# Mutating a minibinder against a Desulfosarcina response regulator

The target was a response regulator from Desulfosarcina, possibly a single domain of it.

Target sequence: MKNKVTLKGKTILAVDDEPDILESIQDVLEGCHVDTAQDYGSAMELLDAKPYDLAVLDIMGVQGYDLLKTAKAKNIRTVMLTSHALSPDNFAKSMDGGADAYLPKNKLAELNVFLEDVLNDDRQKPGVLGMWFDRVKGYYEKKFGPGWLDEYKGSWH

Starting binder sequence: SLSLEEQADALLANLMKMYREIRDSPDLSEEEKKEFRKPLREFSEIEINKMKRLIEEDRKRKQ

Computed backbone of the complex, before any changes:
């Protein structure tokens, strides 16, 4: 039986211009090697200097999308932090940039769960992509208006 | 019954799952991945904005 990968001993880069957020990340990720940076330049120096297993990047104040681009170019699995979870632009830019997850700061206490999920490739559930293909093909005919989402809510697992 | 916050969490989780599945598909070319992300981006924008408005309206009624 295959064992799940844990966070213990992982090397993590956390970038946020708010020291209290960085302290909270360090507290939640006890058992990891967490490097912190409070701005873009310091974060880039760390990314250039050493490898990381994971990155946790604030969107605002540290050029988080530019850091995401660099992290993904280095094949670093990445979680984006946001103070405004219901921002369509921030969400789309994070996910289009290849982020593995998008986490509201008010759920920072759950960061360890999100990071473990990222490491353990829970995305390999059979049949989920097939359901998405069915949705995309019908997209314009049902479009955003006539209850298309409601027909699919039961199949979103 | 889910609270509005719980509904927002579920919406974002489902959208993230859809984005990751397109990204990680072994069966799609990079051009196909771009084409499938376009309607997902439009859908995400509409649904996130709806949820944001519902939560803002709920806060105003309580204050």
């Amino acid at each position: 039986m295959k064992n799940k990968v844990t966070l213990k001993g992982k090397t993590i880069l956390a970038v946020d211009d708010e020291p209290d957020i960085l302290e909270s990340i360090q507290d939640v990720l006890e058992g990891c090697h967490v490097d912190t940076a409070q701005d873009y330049g310091s974060a880039m120096e760390l990314l250039d200097a050493k490898p990381y297993d994971l990155a946790v990047l604030d969107i605002m104040g540290v050029q988080g999308y530019d850091l995401l681009k660099t992290a993904k170019a280095k094949n670093i699995r990445t979680v984006m932090l946001t103070s405004h979870a219901l921002s369509p632009d921030n969400f789309a830019k994070s996910m289009d940039g290849g982020a593995d997850a998008y986490l509201p700061k008010n759920k920072l206490a759950e960061l360890n769960v999100f990071l473990e999920d990222v490491l353990n490739d829970d995305r390999q559930k059979p049949g989920v992509l097939g359901m998405w293909f069915d949705r995309v093909k019908g997209y314009y005919e049902k479009k955003f208006g006539p209850g298309w989402l409601d027909e699919y809510k039961g199949s979103w697992h | 019954s889910l609270s509005l916050e719980e509904q927002a969490d579920a919406l974002l989780a489902n959208l993230m799952k859809m984005y990751r599945e397109i990204r990680d598909s072994p069966d799609l070319s990079e051009e196909e991945k771009k084409e499938f992300r376009k309607p997902l981006r439009e859908f995400s924008e509409i649904e996130i904005n709806k949820m944001k408005r519902l939560i803002e309206e709920d806060r105003k009624r309580k204050q």

All structures were computed, and each mutation's effect was judged from a model's rating of the predicted interface rather than measured.

## Trial 1: Met16Arg and Tyr19His

Arginine in place of Met16 and histidine in place of Tyr19, both in the binder's first helix, were predicted to be strongly deleterious. Both original residues had packed against the target's Phe91 and Met95, with Met16 also reaching Ala101 and Tyr102. The variant had no reliable binding pose, perhaps because this largely nonpolar patch accommodated a charge or a smaller, polar ring poorly.

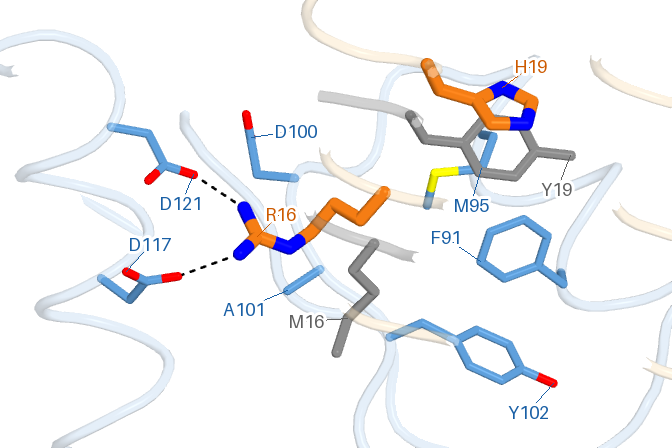
Met16Arg and Tyr19His near target Phe91, Met95 and Tyr102, with old side chains gray, new ones orange and target residues blue. In every panel, a dashed line is a polar contact in that particular model; some don't hold up in repeat predictions, and the text doesn't count them.

## Trial 2: Lys17Met and Asp24Phe

Methionine in place of Lys17 and phenylalanine in place of Asp24 were superior by the score. Both removed charges from the first helix. Methionine kept lysine's contact with target Val128, a plausible hydrophobic match, while phenylalanine only grazed Arg123, against which aspartate had packed. The pose shifted, bringing binder Leu12 against target Tyr102 and giving binder Phe36 a backbone hydrogen bond with target Tyr140. This became the best design so far.

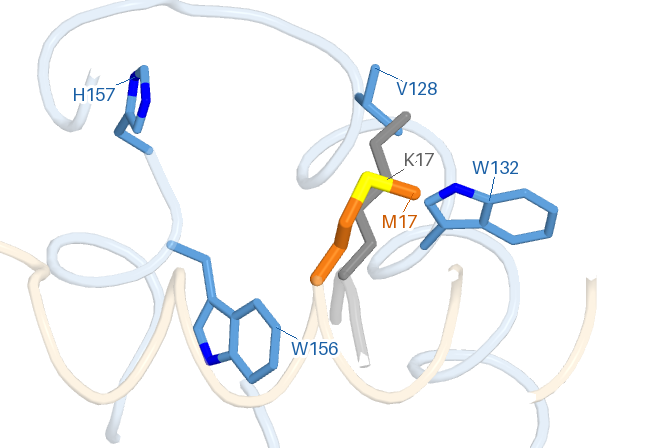
Lys17Met with target Val128, Trp132 and Trp156.

## Trial 3: Asn14Phe and Met16Leu

Phenylalanine in place of Asn14 and leucine in place of Met16 proved far inferior by the score. Asn14 had rested on target Trp132, and Met16 on the patch around Phe91. No dependable pose emerged, so hydrophobicity alone seemed insufficient: leucine's branching or phenylalanine's bulk may have fitted badly.

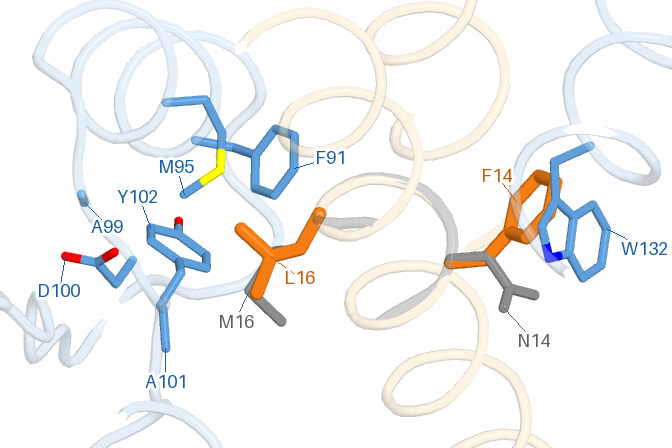
Met16Leu and Asn14Phe laid onto the earlier pose, with target Phe91, Met95, Tyr102 and Trp132.

## Trial 4: Glu32Leu, Phe36Val and Arg41Trp

In the second helix, leucine in place of Glu32, valine in place of Phe36 and tryptophan in place of Arg41 were predicted to be highly deleterious. Leucine still touched target Tyr152, but the small valine lost phenylalanine's contacts with Trp148 and Tyr152. Tryptophan lay against target Asp96 without arginine's salt bridge. Binder Arg37 took up that pairing, while binder Glu5 lost its bridge to target Lys107. Any of these losses could have contributed.

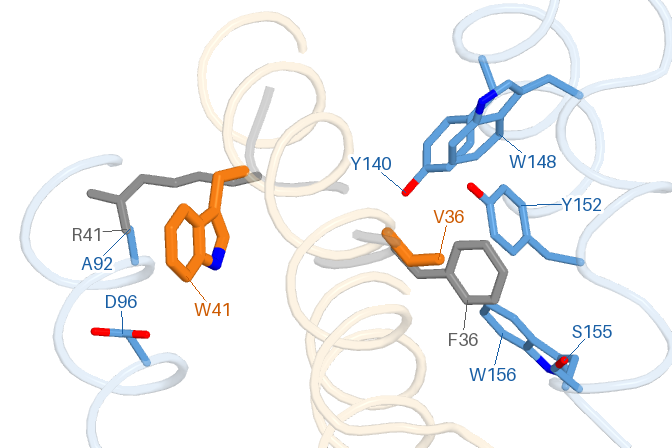
Phe36Val and Arg41Trp with target Asp96, Tyr140, Trp148 and Trp156.

## Trial 5: Leu15Lys, Phe24Trp and Glu32Gln

Lysine in place of Leu15, tryptophan in place of Phe24 and glutamine in place of Glu32 were much inferior by the score. The complex could not be modelled confidently. Phe24 had barely met the target and Glu32 had touched Tyr152, whereas Leu15 had packed on target Phe91. A charge against that ring was the likeliest culprit.

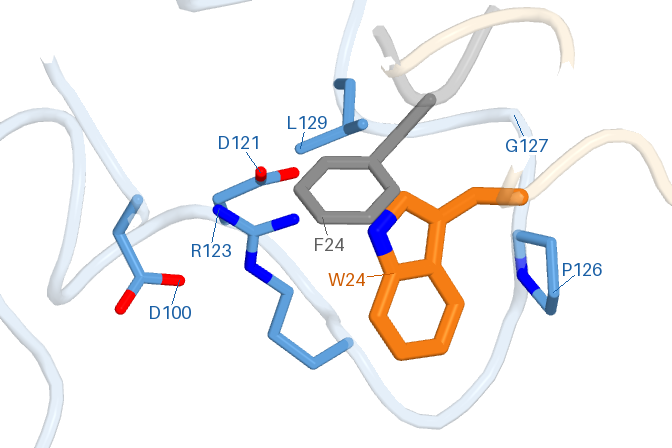
Phe24Trp with target Asp100, Asp121 and Arg123.

## Trial 6: Tyr19Gln and Phe43Ile

The prediction for glutamine in place of Tyr19 and isoleucine in place of Phe43 was strongly deleterious. Each helix lost an aromatic ring: Tyr19 had covered target Phe91 and Met95, and Phe43 had met Val136 and Tyr139. The smaller replacements may have left these surfaces underpacked, and no trustworthy pose remained.

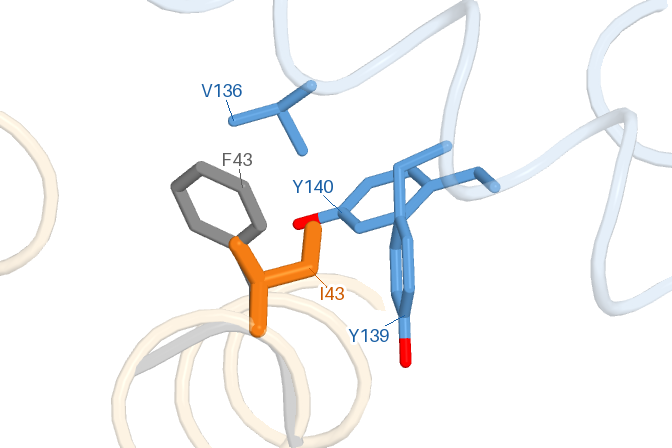
Phe43Ile laid onto the earlier pose, with target Val136, Tyr139 and Tyr140.

## Trial 7: Tyr19His, Ile22Met and Leu40Met

Histidine in place of Tyr19, with methionine in place of both Ile22 and Leu40, was far inferior by the score. The pose was again uncertain. Ile22 had made no steady target contact and Leu40 had only brushed target Tyr140, which pointed to position 19, although the methionines might have disturbed the binder's own packing.

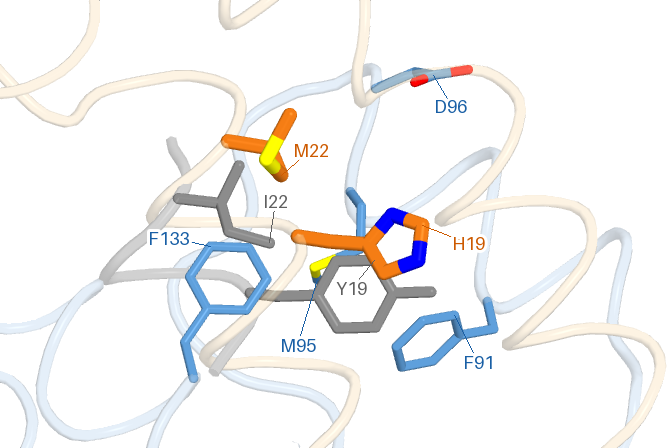
Tyr19His and Ile22Met with target Phe91, Met95 and Phe133.

## Trial 8: Tyr19Phe, Phe24Asn and Phe36Tyr

Phenylalanine in place of Tyr19, asparagine in place of Phe24 and tyrosine in place of Phe36 were predicted to be deleterious. Phe19 preserved the packing on target Phe91 and Met95, so those contacts did not require a hydroxyl. In a shifted pose, however, neither Asn24 nor Tyr36 steadily touched the target, forfeiting Phe36's contacts with Trp148, Tyr152 and Trp156.

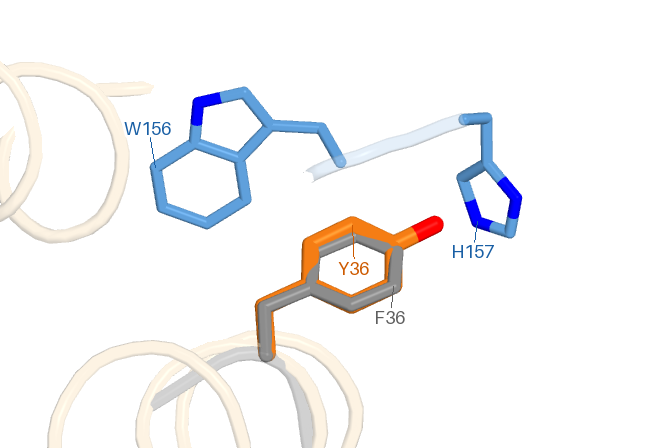
Phe36Tyr with target Trp156 and His157, the old binder laid onto the new pose.

## Trial 9: Glu32Leu, Glu35Val and Ile55Tyr

Leucine in place of Glu32, valine in place of Glu35 and tyrosine in place of Ile55 were predicted to be neutral. Along the second helix, Leu32 kept the contact with target Tyr152, Val35 joined it, and Tyr55 packed on Leu86, which isoleucine had only skimmed. The added packing brought no evident gain, and the mutations were not retained.

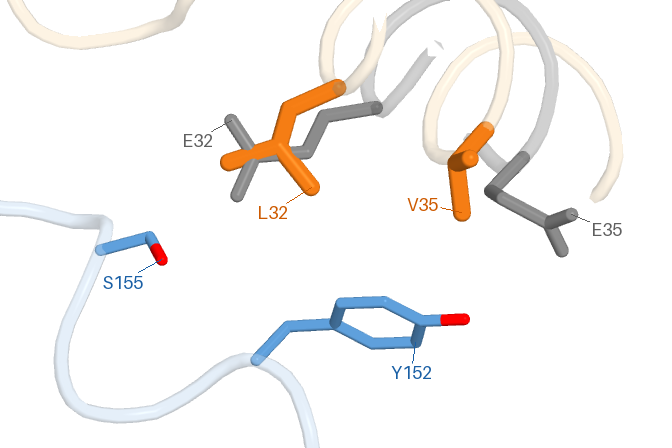
Glu32Leu and Glu35Val with target Tyr152 and Ser155.

## Trial 10: Ala8Arg, Phe43Tyr and Glu45Arg

Arginine in place of Ala8, tyrosine in place of Phe43 and arginine in place of Glu45 were inferior by the score. Arg8 kept alanine's contact with target Leu86, reached Pro104 and hydrogen-bonded to Asn106, while position 45 stayed on Pro88. The pose moved, Tyr43 lost target Val136, and binder Glu5 lost its salt bridge to target Lys107. These losses may have outweighed the gains.

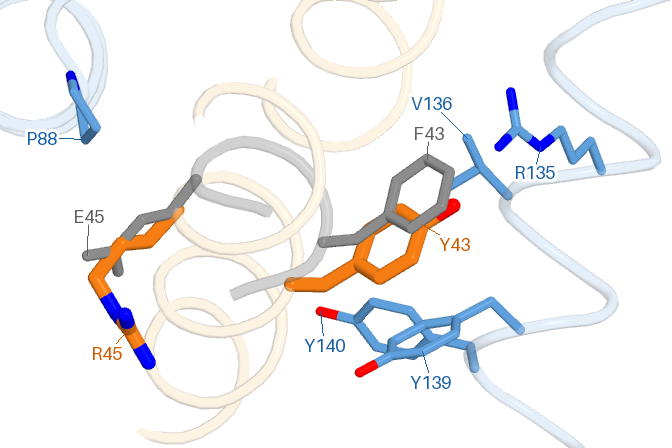
Phe43Tyr and Glu45Arg with target Pro88, Val136 and Tyr139.

## Trial 11: Met18Phe, Phe24Asn and Glu42Lys

A deleterious effect was predicted for phenylalanine in place of Met18, asparagine in place of Phe24 and lysine in place of Glu42. Phe18 added target Leu129 and Phe133 to methionine's partners, Trp132 and Val136, and Asn24 hydrogen-bonded to Asp121. Lys42 lost a faint contact with target Tyr139 and Lys143, possibly through charge repulsion. The contacts did not clearly explain the decline.

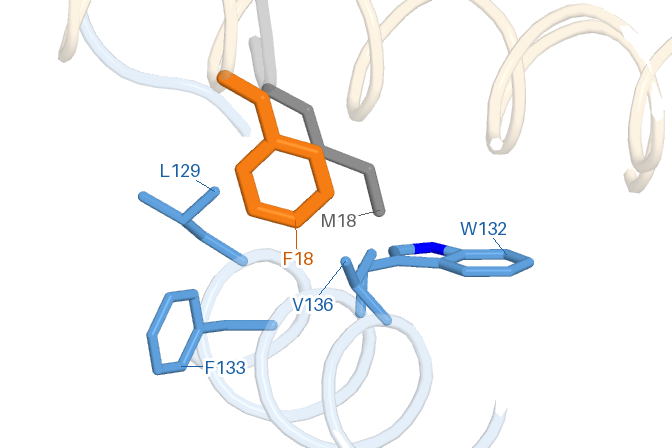
Met18Phe with target Leu129, Trp132, Phe133 and Val136.

## Trial 12: Glu5His, Ser44Tyr and Lys52Arg

Histidine in place of Glu5, tyrosine in place of Ser44 and arginine in place of Lys52 were far inferior by the score. Tyr44 reached target Pro88 as well as Phe91, and Arg52 added a hydrogen bond to the backbone of Leu86. Yet three salt bridges vanished: binder positions 5 and 9 with target Lys107, and binder Arg41 with target Asp96. The bulky tyrosine may have crowded a site suited to serine.

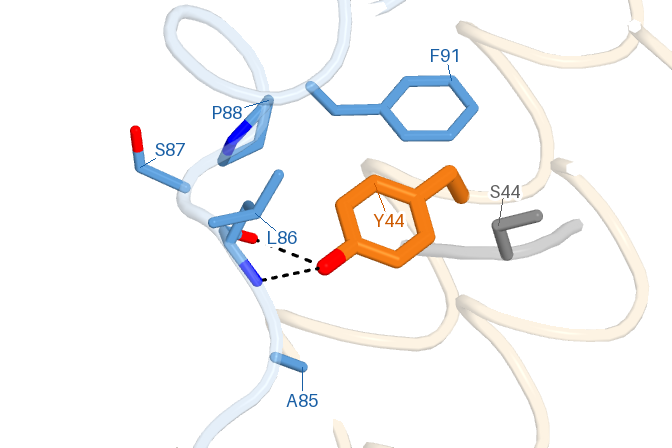
Ser44Tyr with target Leu86, Pro88 and Phe91.

## Trial 13: Ile22Leu, Glu32Tyr and Lys52Asp

With leucine in place of Ile22, tyrosine in place of Glu32 and aspartate in place of Lys52, the predicted effect was neutral. Position 22 remained out of contact, and position 52 packed on target Leu86 despite its reversed charge. The pose shifted and both Tyr32 and Phe36 lost target Tyr152, suggesting that this contact was dispensable. The best design so far stood.

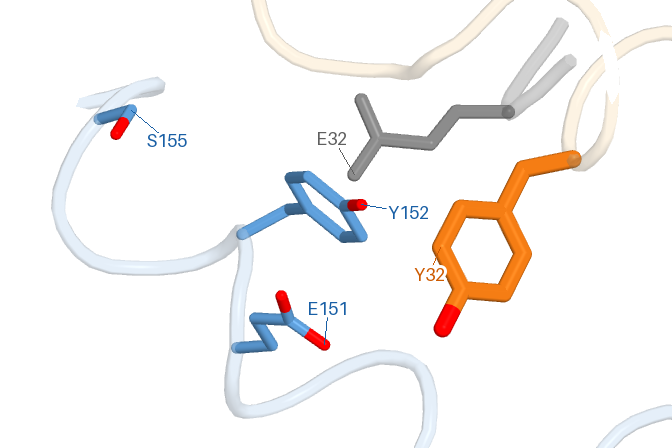
Glu32Tyr with target Glu151, Tyr152 and Ser155.

## Trial 14: Met16Gln, Leu28Ile and Ile48Leu

Glutamine in place of Met16, isoleucine in place of Leu28 and leucine in place of Ile48 were predicted to be beneficial. Unbranched and close to methionine in size, glutamine kept the packing on target Phe91, Met95 and Tyr102 while adding a hydrogen bond to the strand backbone at Tyr102. Ile28, in the binder's loop, newly touched target Trp156, and Leu48 retained Leu86, Pro88 and Phe91. No mutation could be credited alone, and all three entered the best design so far.

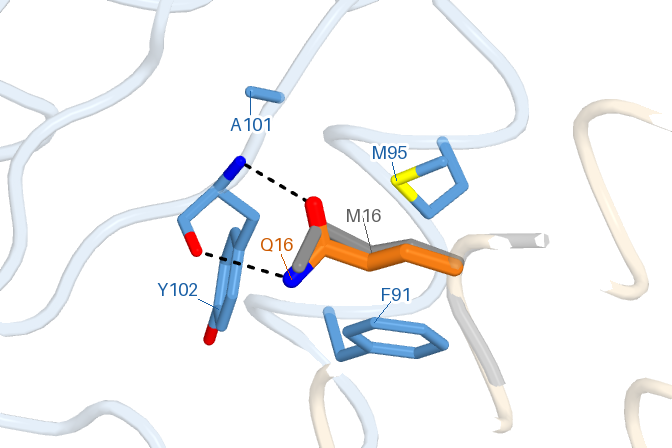
Met16Gln with target Phe91, Met95, Ala101 and Tyr102.

## Trial 15: Ala10Lys and Asn14Lys

Lysine in place of both Ala10 and Asn14 was much inferior by the score. Ala10 had lacked a steady contact, Asn14 had grazed target Arg135, and neither lysine engaged the target. The contacts explained little, though two positive charges one helical turn apart might have repelled each other or that arginine.

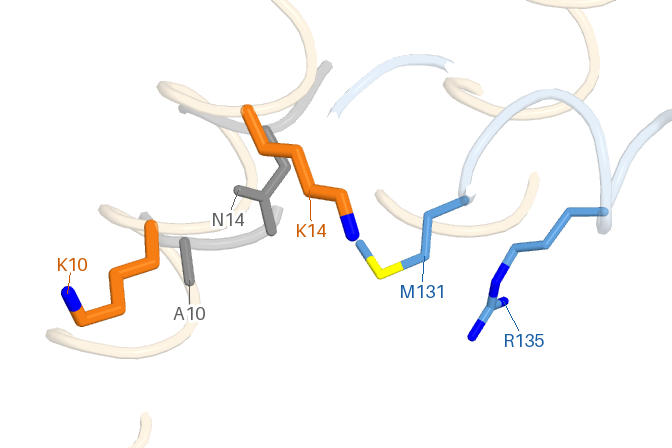
Asn14Lys and Ala10Lys with target Met131 and Arg135.

## Trial 16: Asn14Lys and Ile55Leu

Lysine in place of Asn14, paired with leucine in place of Ile55, was predicted to be deleterious. In an altered pose, Lys14 lightly touched target Phe133 and Tyr152 instead of Arg135, while position 55 still just reached Leu86. Binder Phe43 lost its packing on target Tyr139, a possible cost.

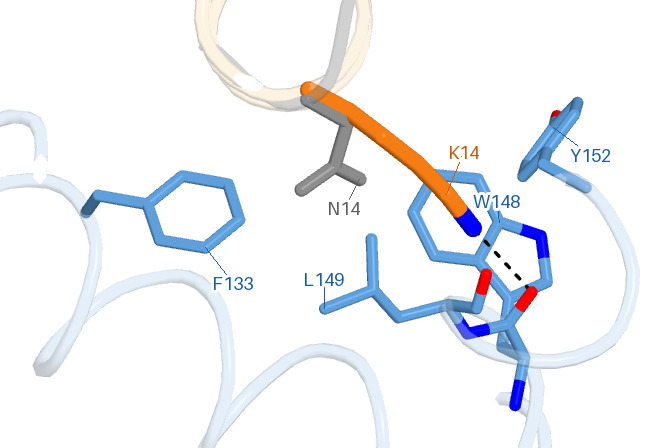
Asn14Lys with target Phe133, Trp148 and Tyr152, the old binder laid onto the new pose.

## Trial 17: Asn14Lys, Phe36Arg and Glu45Gln

Lysine in place of Asn14, arginine in place of Phe36 and glutamine in place of Glu45 were superior by the score. The pose shifted, and Lys14 packed against target Phe133 and Trp148, whose rings could suit its long, cation-tipped chain. Arg36 gave up the contact with target Tyr152, and Gln45 stayed on Pro88. Given its earlier results, Lys14 apparently depended on the accompanying mutations and pose. All three were kept.

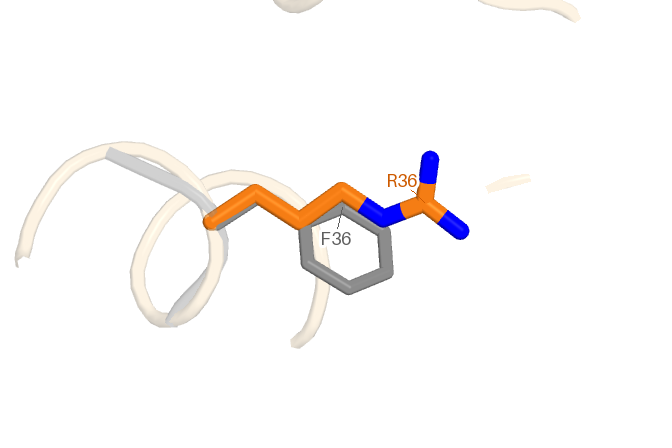
Phe36Arg, with the old binder laid onto the new pose and no target residue near enough to draw.

## The final design

The best design overall combined the mutations of trials 2, 14 and 17. It was far superior to the start by the score, with a confidently predicted interface.

Final binder sequence: SLSLEEQADALLAKLQMMYREIRFSPDISEEEKKERRKPLREFSQIELNKMKRLIEEDRKRKQ

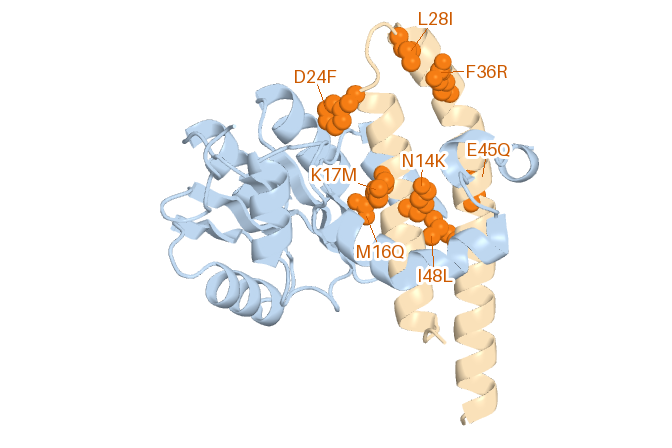
The final complex, with the target pale blue, the binder pale orange and side chains that differ from the start as orange spheres.

## What the predictions favored

The predictions favored nonpolar packing around the target's Leu86, Phe91 and Met95, supplied by binder Leu12, Leu15, an aromatic ring at 19, a small residue at 44 and leucine at 48. At 16, they favored glutamine, which both packed and hydrogen-bonded to the backbone of target Tyr102.

In the final pose, binder Lys14, Met18 and Phe43 met a second, aromatic surface around target Trp148, while binder Ala10 and Leu11 lay against target Tyr140. Complementary charges flanked the packing, notably binder Asp9 with target Lys107, and binder Arg37 and Arg41 with target Asp96.

The predictions disfavored variants with a charge at 10, 15 or 16, histidine or glutamine at 19, bulk at 44, or a broken salt bridge from Arg41, although each was tested alongside other mutations. Extra contacts alone did not ensure better predicted binding.